# Mutations in an antibody Fv against a DUF3240 protein

The target was a DUF3240 domain-containing protein from Gammaproteobacteria: MRTLLMINIPPTLEEDMVDYLLALDDVDGFTTFAVNGHGEGSYANVAEQVSGHRRRIHFEVLVEPGTVGTVIAGLANQVGKGIHYWYLPVSGFGQT

The starting Fv, with its heavy chain (HC) and light chain (LC) each numbered sequentially: VH: EVKLEESGGGLVQPGGSMKLSCVASRFNRSKPRINWVRQSPEKGLEWVAQIGSRFFGYATHYAESVKGRFTISRDDSKSSVYLQMNNLRAEDTGIYYCTGFMFSNWGQGTLVTVSA VL: DIVMTQAAPSVPVTPGESVSISCRSSKSVLDDNGNILLYWFLQRPGQSPQLLIYRVSFRHSGVPDRFSGSGSGTAFTLRISRVEAEDVGVYYCMQRGGSPLTFGAGTKLELK

A model of the two together, with the target as the first chain:
């Protein structure tokens, strides 16, 4: 059984987030992709103020359900503030 | 957890070269960012260089005092990080530590003495 | 470069007393997200530095709760309550919010 944990961060936290996840024994890997965030919030720089959207990075982390709490508990103190997350169970997973 | 061990220090004349090694017992899985930090009585603790993980293309960063003279590199297959030091000066004398990205694991240090 | 200043080079203490060690940065180390990457280390005689406090106030695993960190902006404090003989050594602050990473000169804690 696995859970898909989605974590959305400011780009300035990317290196710390990567290092945090890599240090966790129960995290086998993750996928990242850069996104544009839309909605209410402060813009971090001039480019965001001009464009009207915030640059964010999504992390997809496939973990055992029991690992979700451990990962979330360390986000603020090991990585930082400004992090959004959500998770959902997956119906199945595999590898060829 | 991760155990770090520095080696390669010793006595060298000004203008000489030396290569330091840092070996980790548990790097094979994580391969994190690694720093070199040196310590001397005159300057205390001084950050020297950082090498990034594979995720960031092994990007390197250097203190201004060592740019152009020092090169940090890594070999993930050997769980090792290296510091090539060229054109050494007296002010490079100190104990050199390797430490991880969180600064929670430090090696024992290796002494580098640059003296005529 | 951000200069980290530890104004007291040494602090004498009697076991059982409480002590505070100060560290100031030449610039604010607060980032745009409200994060402060401020660290405290202890170096005991003949040993490598060991992490005590990270991100201003979080204790590293295994660090007794008599160690606490506080501060904001440019002024930071490490407090040690009920000092023990094993606490002797040199305490360093460090910031990594600015480039390059910089350390304070250290504050030596001495039993008296």
């Amino acid at each position: 059984m696995r859970t898909l944990l989605m974590i959305n961060i400011p780009p300035t936290l990317e290196e710390d987030m990567v290092d945090y996840l890599l240090a966790l024994d129960d995290v086998d890997g993750f996928t990242t992709f850069a996104v544009n965030g839309h909605g209410e919030g402060s813009y971090a720089n001039v480019a965001e103020q001009v464009s009207g959207h915030r640059r964010r990075i999504h992390f997809e982390v496939l973990v055992e359900p029991g690992t979700v709490g451990t990962v979330i508990a360390g986000l603020a103190n090991q990585v930082g503030k400004g992090i959004h997350y959500w998770y959902l169970p997956v119906s199945g997973f595999g590898q060829t | 957890e991760v155990k770090l061990e520095e080696s390669g220090g010793g006595l060298v004349q000004p203008g000489g070269s030396m290569k330091l090694s840092c070996v980790a017992s548990r790097f094979n899985r994580s391969k994190p960012r690694i720093n070199w930090v040196r310590q001397s009585p005159e300057k205390g603790l001084e950050w020297v260089a950082q090498i990034g993980s594979r995720f960031f293309g092994y990007a390197t960063h250097y203190a201004e005092s060592v740019k152009g003279r020092f090169t940090i590199s890594r070999d993930d297959s050997k769980s090792s990080v290296y510091l090539q030091m060229n054109n050494l000066r007296a002010e490079d004398t100190g104990i050199y530590y390797c430490t991880g990205f969180m600064f929670s694991n430090w090696g024992q240090g290796t002494l580098v003495t640059v003296s005529a | 470069d951000i200069v980290m200043t530890q104004a007291a080079p040494s602090v004498p203490v009697t076991p059982g007393e409480s002590v505070s060690i100060s560290c100031r940065s030449s610039k604010s180390v607060l980032d745009d997200n409200g994060n402060i990457l401020l660290y405290w280390f202890l170096q005991r005689p003949g040993q490598s530095p060991q992490l005590l406090i990270y991100r201003v106030s979080f204790r590293h695993s295994g660090v007794p709760d008599r160690f606490s960190g506080s501060g904001s902006g440019t002024a930071f404090t490490l407090r040690i309550s009920r000092v023990e003989a094993e606490d002797v050594g040199v305490y360093y602050c460090m910031q990594r919010g600015g480039s390059p990473l910089t350390f304070g000169a250290g504050t030596k804690l001495e039993l008296k």

All structures and binding effects described here were computed rather than measured.

## HC R29K and LC N35D

HC R29K with LC N35D had a neutral predicted effect, so the starting Fv remained the parent sequence. In CDR-H1, lysine kept arginine's hydrogen bonds to the backbone of target L24, D25 and V27 but lost the D28 salt bridge. In CDR-L1, aspartate preserved the contacts with target G80 and K81.

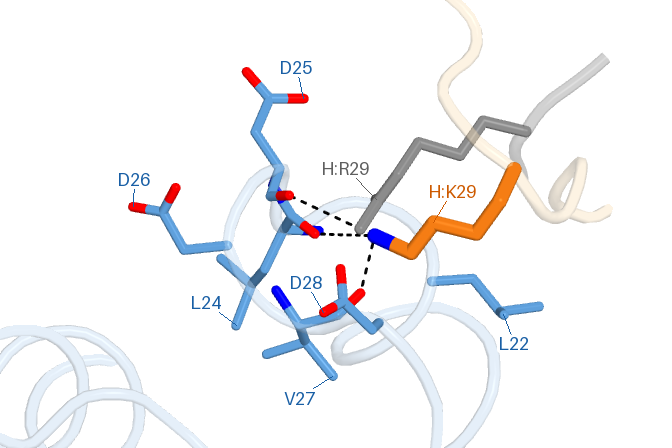
HC R29K near target L22 and L24 to D28, with the old side chain gray, the new one orange and target residues blue. Dashes in these pictures mark polar contacts in a single prediction; a bond that most other predictions lack is treated as absent in the text.

## HC S30W and F56R

The candidate carrying HC S30W and F56R was inferior by the score. Tryptophan, like serine, lay against target L22. In CDR-H2, arginine formed salt bridges with target E14 and E15 but gave up phenylalanine's contact with V18. Charge pairing may have been a poor substitute for nonpolar packing, although neither mutation was tested alone.

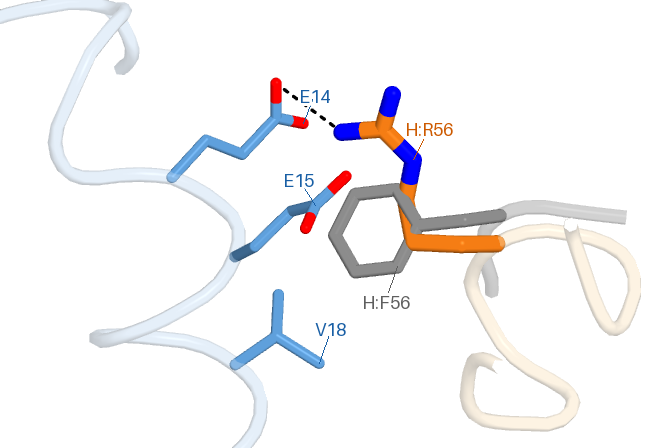
HC F56R beside target E14, E15 and V18.

## HC S53G and LC Y54F

Together, HC S53G and LC Y54F had a strongly negative predicted effect. The CDR-H2 serine had only grazed target V18, while the framework tyrosine had rested against target N77 and Q78 and hydrogen-bonded to Q78. No reliable complex was modelled, leaving the cause unresolved.

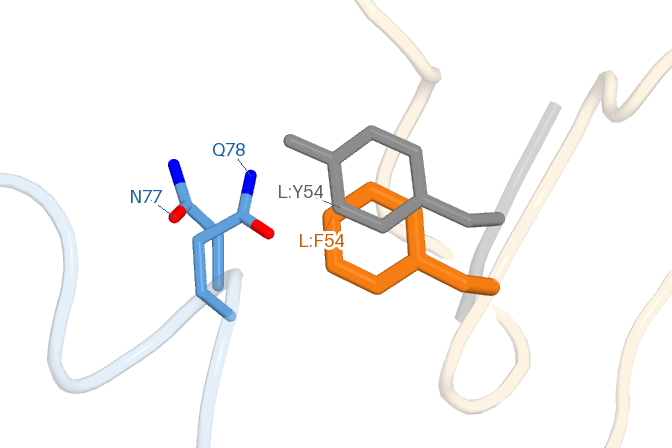
LC Y54F with target N77 and Q78.

## HC R33H, S53T and F101Y

Combining HC R33H, S53T and F101Y gave a candidate far inferior by the score, with no dependable pose. HC R33, in CDR-H1, had paired with target E15, D16 and D19, which a shorter, mostly neutral histidine could hardly do. That loss was a plausible cause, but the other mutations could have contributed.

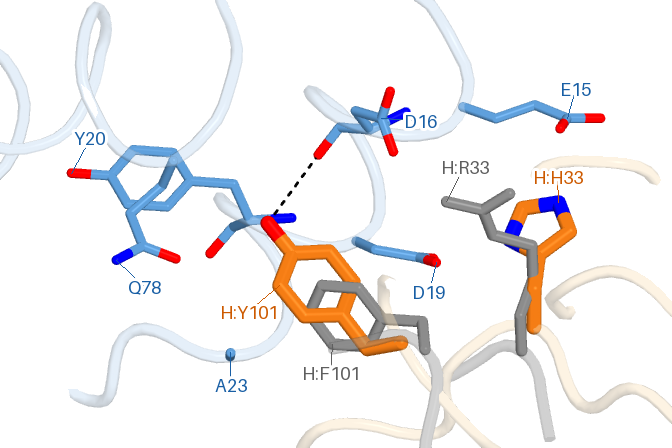
HC R33H and F101Y among target E15, D16, D19, Y20, A23 and Q78.

## HC G52K

The predicted effect of HC G52K was positive, and this candidate became the parent sequence. The CDR-H2 glycine had made no lasting contact, whereas lysine lay along target E15 and formed a salt bridge with it. HC P32 also gained packing against target D19 and A23, and HC R33 a hydrogen bond to the target E15 backbone. An additional cation appeared to suit this acidic helix.

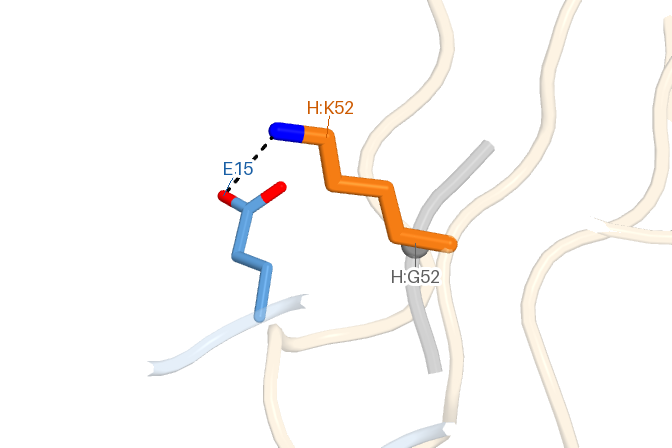
HC G52K next to target E15.

## HC F56H

HC F56H was inferior to the new parent sequence by the score. Histidine still touched target E14, E15 and V18 and added a hydrogen bond to E14, but several contacts elsewhere disappeared. The site seemed to prefer the more hydrophobic phenyl ring.

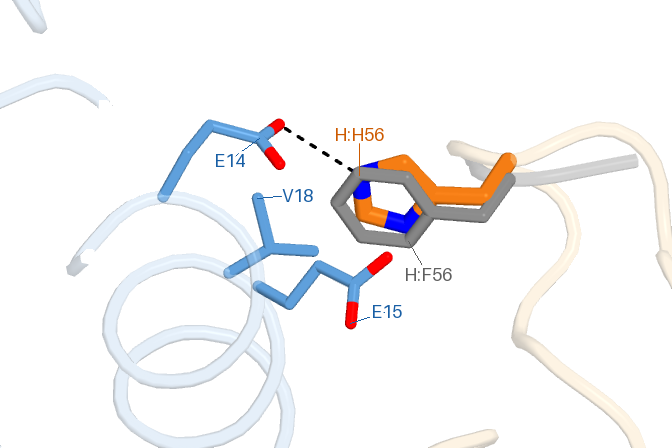
HC F56H alongside target E14, E15 and V18.

## HC R33N

For HC R33N, the predicted effect was negative. Arginine's salt bridges with target E15, D16 and D19 gave way to a hydrogen bond with E15, and HC K52 lost its own salt bridge. New contacts from HC Q50 and M102 apparently could not replace this charged network.

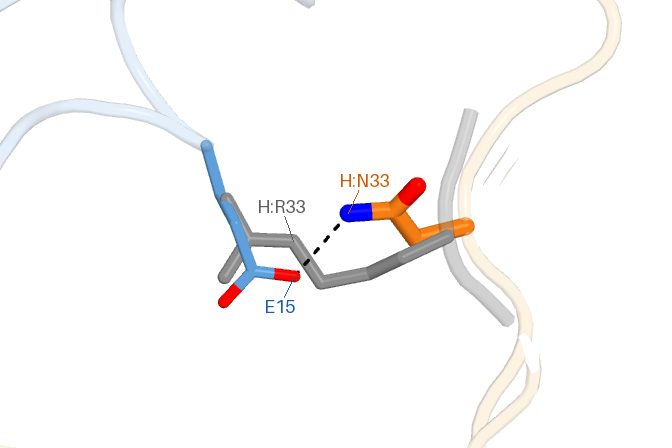
HC R33N with target E15, the old binder superimposed on the new pose.

## HC S30P, HC F101Y and LC N35D

The candidate with HC S30P, HC F101Y and LC N35D was superior by the score, and all three mutations entered the parent sequence. Proline met target L22, where serine had by then had no stable contact. The CDR-H3 tyrosine retained packing against target D19 and Y20, and the aspartate kept the hydrogen bond to the target K81 backbone. Nearby, LC D32 reached target T12, and LC N33 reached target L13 and K81. The gain could not be assigned to any one mutation.

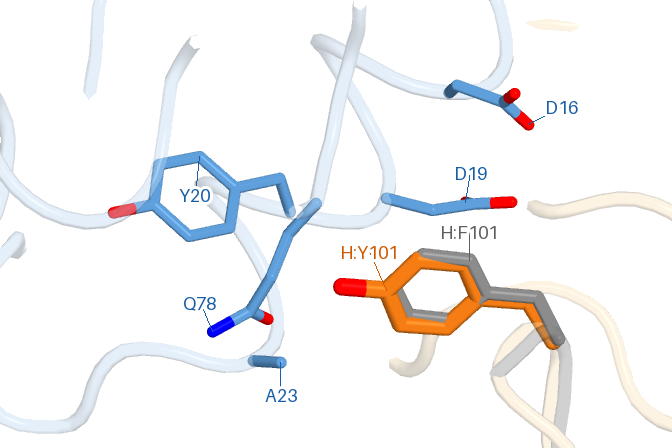
HC F101Y amid target D16, D19, Y20, A23 and Q78.

## HC F55Y

HC F55Y left the score essentially unchanged and was not adopted. The CDR-H2 ring stayed against target V18 and L22 but lost F30, so the added hydroxyl seemed merely tolerated.

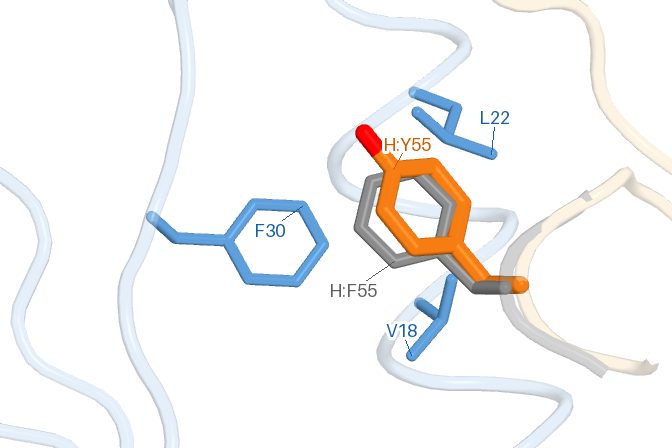
HC F55Y near target V18, L22 and F30.

## LC N33Y

A negative predicted effect followed LC N33Y. The CDR-L1 asparagine had hydrogen-bonded to target T12 and the K81 backbone while touching L13. Tyrosine instead leaned on target P10 and T12 without those bonds, suggesting that a compact amide fitted better.

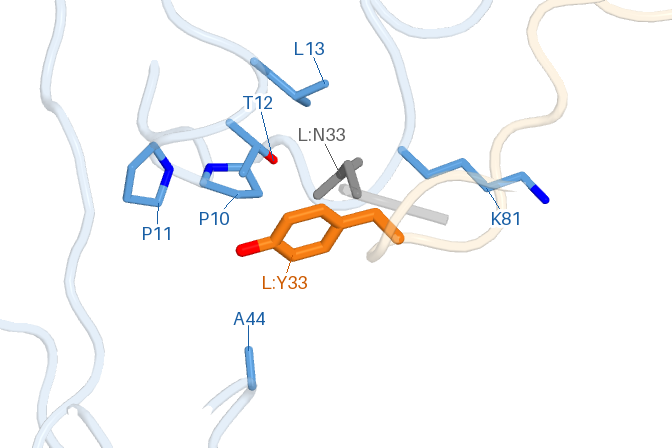
LC N33Y with target P10 to L13, A44 and K81.

## HC R29Y and F56W

By the score, HC R29Y with F56W was inferior. Tyrosine kept none of arginine's contacts with the target loop spanning L24 to D28, whereas tryptophan preserved the packing against target E14, E15 and V18. Release of the loop was the likelier cause, though a cost from the larger ring could not be excluded.

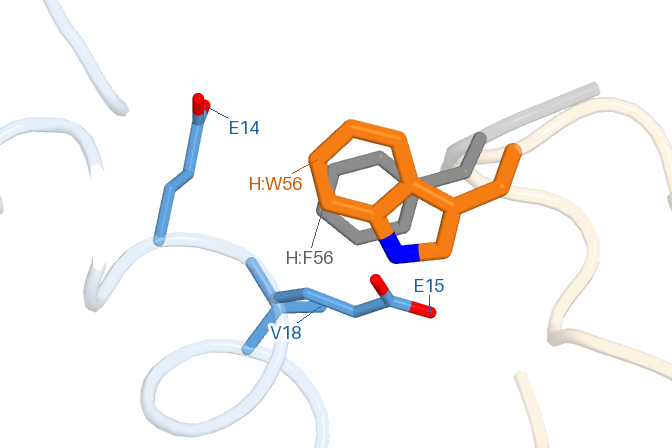
HC F56W beside target E14, E15 and V18.

## HC P30A, K31L and F55Y

HC P30A, K31L and F55Y were jointly neutral in predicted effect, and the parent sequence stood. Alanine only brushed target L22, as did both lysine and leucine at HC 31, and tyrosine again lacked the contact with target F30. Close packing at HC 30 thus appeared dispensable.

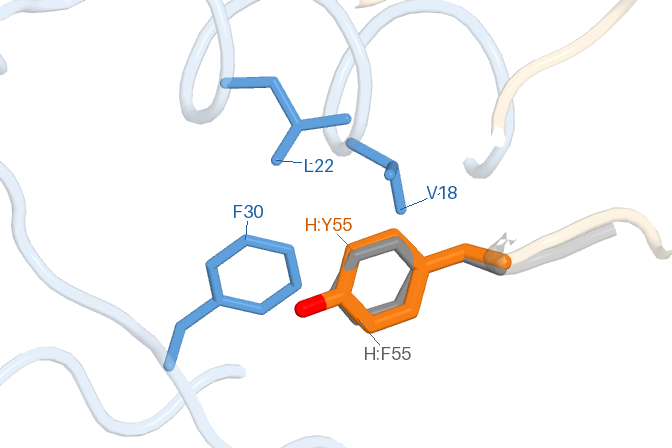
HC F55Y alongside target V18, L22 and F30.

## HC K52R, HC Y101K and LC R55L

The predicted effect of HC K52R, HC Y101K and LC R55L was strongly negative, and the Fv could not be placed with confidence. HC 52 kept its charge, but HC 101 lost the ring that had covered target D19 and Y20. In CDR-L2, leucine could supply neither arginine's salt bridge with target D16 nor its hydrogen bonds to the N77 and V79 backbone. Either loss might have been decisive.

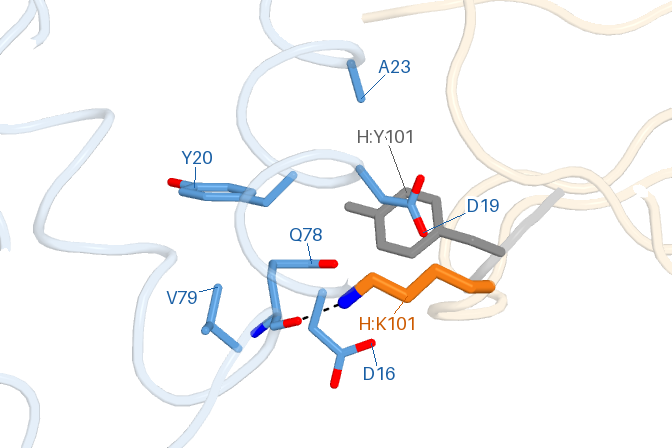
HC Y101K among target D16, D19, Y20, A23, Q78 and V79.

## HC R54A and F55Y

Pairing HC R54A with F55Y produced a candidate superior by the score, which became the parent sequence. Neither residue at HC 54 engaged the target steadily. The tyrosine, however, left target L22, kept V18 and F30, and hydrogen-bonded to E14 and T32. Because HC F55Y alone had been neutral, removing the neighboring arginine may have let CDR-H2 settle where the hydroxyl found partners.

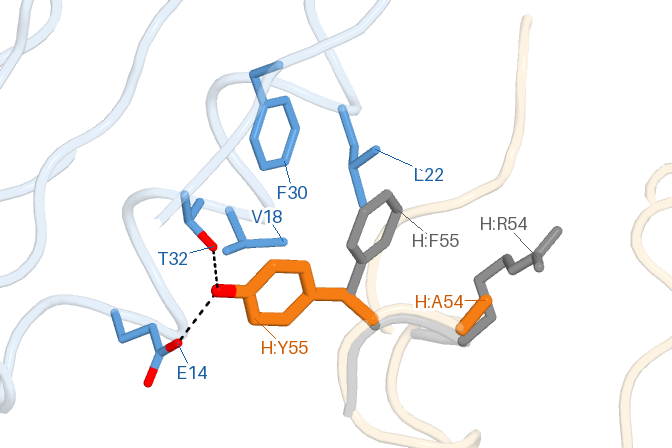
HC F55Y and R54A with target E14, V18, L22, F30 and T32.

## HC R29K and LC F58N

HC R29K with LC F58N was about level by the score and was not carried forward. Lysine hydrogen-bonded to the target backbone at D25 and V27, rather than L24 and V27, and paired with D28. In CDR-L2, asparagine touched target N77 as phenylalanine had, suggesting that no ring was needed there.

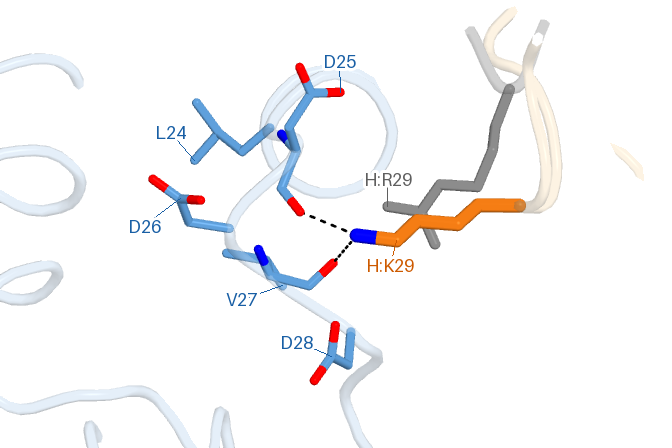
HC R29K near target L24 to D28, the old binder overlaid on the new pose.

## HC M102D, LC N33Y and LC L37Y

HC M102D, LC N33Y and LC L37Y had a negative predicted effect. The CDR-H3 aspartate largely lost methionine's contact with target Q78, and LC Y37 only skimmed target L13 and D16. LC N33Y again forfeited the hydrogen bonds to target T12 and K81. Having been unfavorable alone, it probably contributed here.

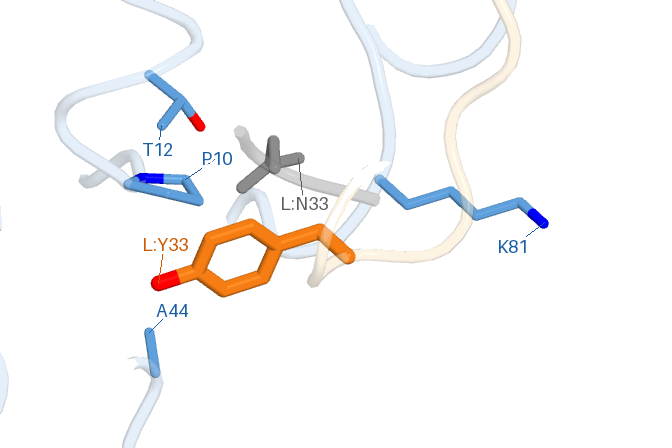
LC N33Y with target P10, T12, A44 and K81, the old binder superimposed on the new pose.

## HC S53N

HC S53N was far inferior by the score. Both side chains made only marginal contact with target V18, D19 and L22, so their direct contacts did not explain the drop. However, HC P32 lost target L22 and A23, and HC R33 lost its bond to the target E15 backbone, hinting that asparagine disturbed the adjacent CDR-H1.

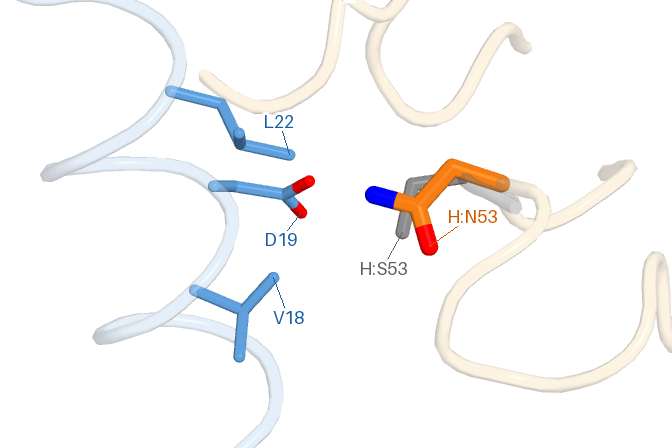
HC S53N beside target V18, D19 and L22.

## The resulting Fv

The best candidate carried HC S30P, G52K, R54A, F55Y and F101Y with LC N35D. It was far superior to the starting Fv by the score, and its interface was modelled with confidence.

Its sequence was: VH: EVKLEESGGGLVQPGGSMKLSCVASRFNRPKPRINWVRQSPEKGLEWVAQIKSAYFGYATHYAESVKGRFTISRDDSKSSVYLQMNNLRAEDTGIYYCTGYMFSNWGQGTLVTVSA VL: DIVMTQAAPSVPVTPGESVSISCRSSKSVLDDNGDILLYWFLQRPGQSPQLLIYRVSFRHSGVPDRFSGSGSGTAFTLRISRVEAEDVGVYYCMQRGGSPLTFGAGTKLELK

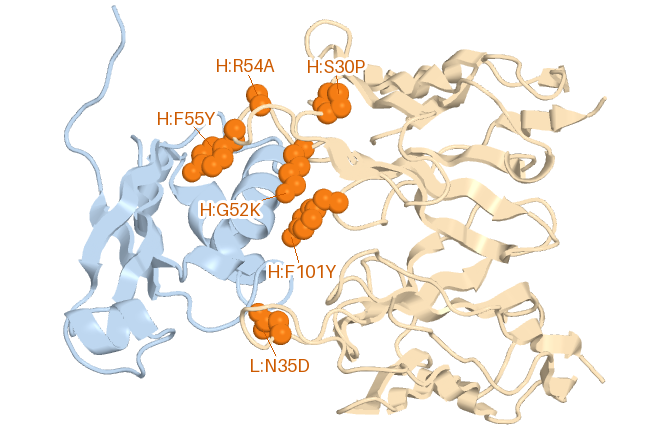
The whole final complex, with the target pale blue, the binder pale orange and side chains that differ from the start as orange spheres.

## What the target wanted from a binder

The predictions favored cations facing the target's acidic helix: HC R33 against E15, D16 and D19, HC K52 against E15, and LC R55 and R96 against D16. Aromatic rings flanked these charges, with HC F56 on target V18 and HC Y101 on target D19 and Y20. HC Y55 reached target E14 and T32 when accompanied by HC A54.

At the target's loops, the models favored hydrogen bonds to the backbone. These came from arginine or lysine at HC 29 around target V27, from LC R55 at target N77 to V79, and from LC N33 and D35 at target K81. HC 30, HC 31 and LC 58 appeared more permissive.

The predictions argued against removing the charge at HC 33, putting a polar side chain at HC 56, or placing tyrosine at LC 33. They also favored keeping HC S53. Despite its slight contact with the target, every candidate that altered it was far inferior, although only asparagine was tested alone.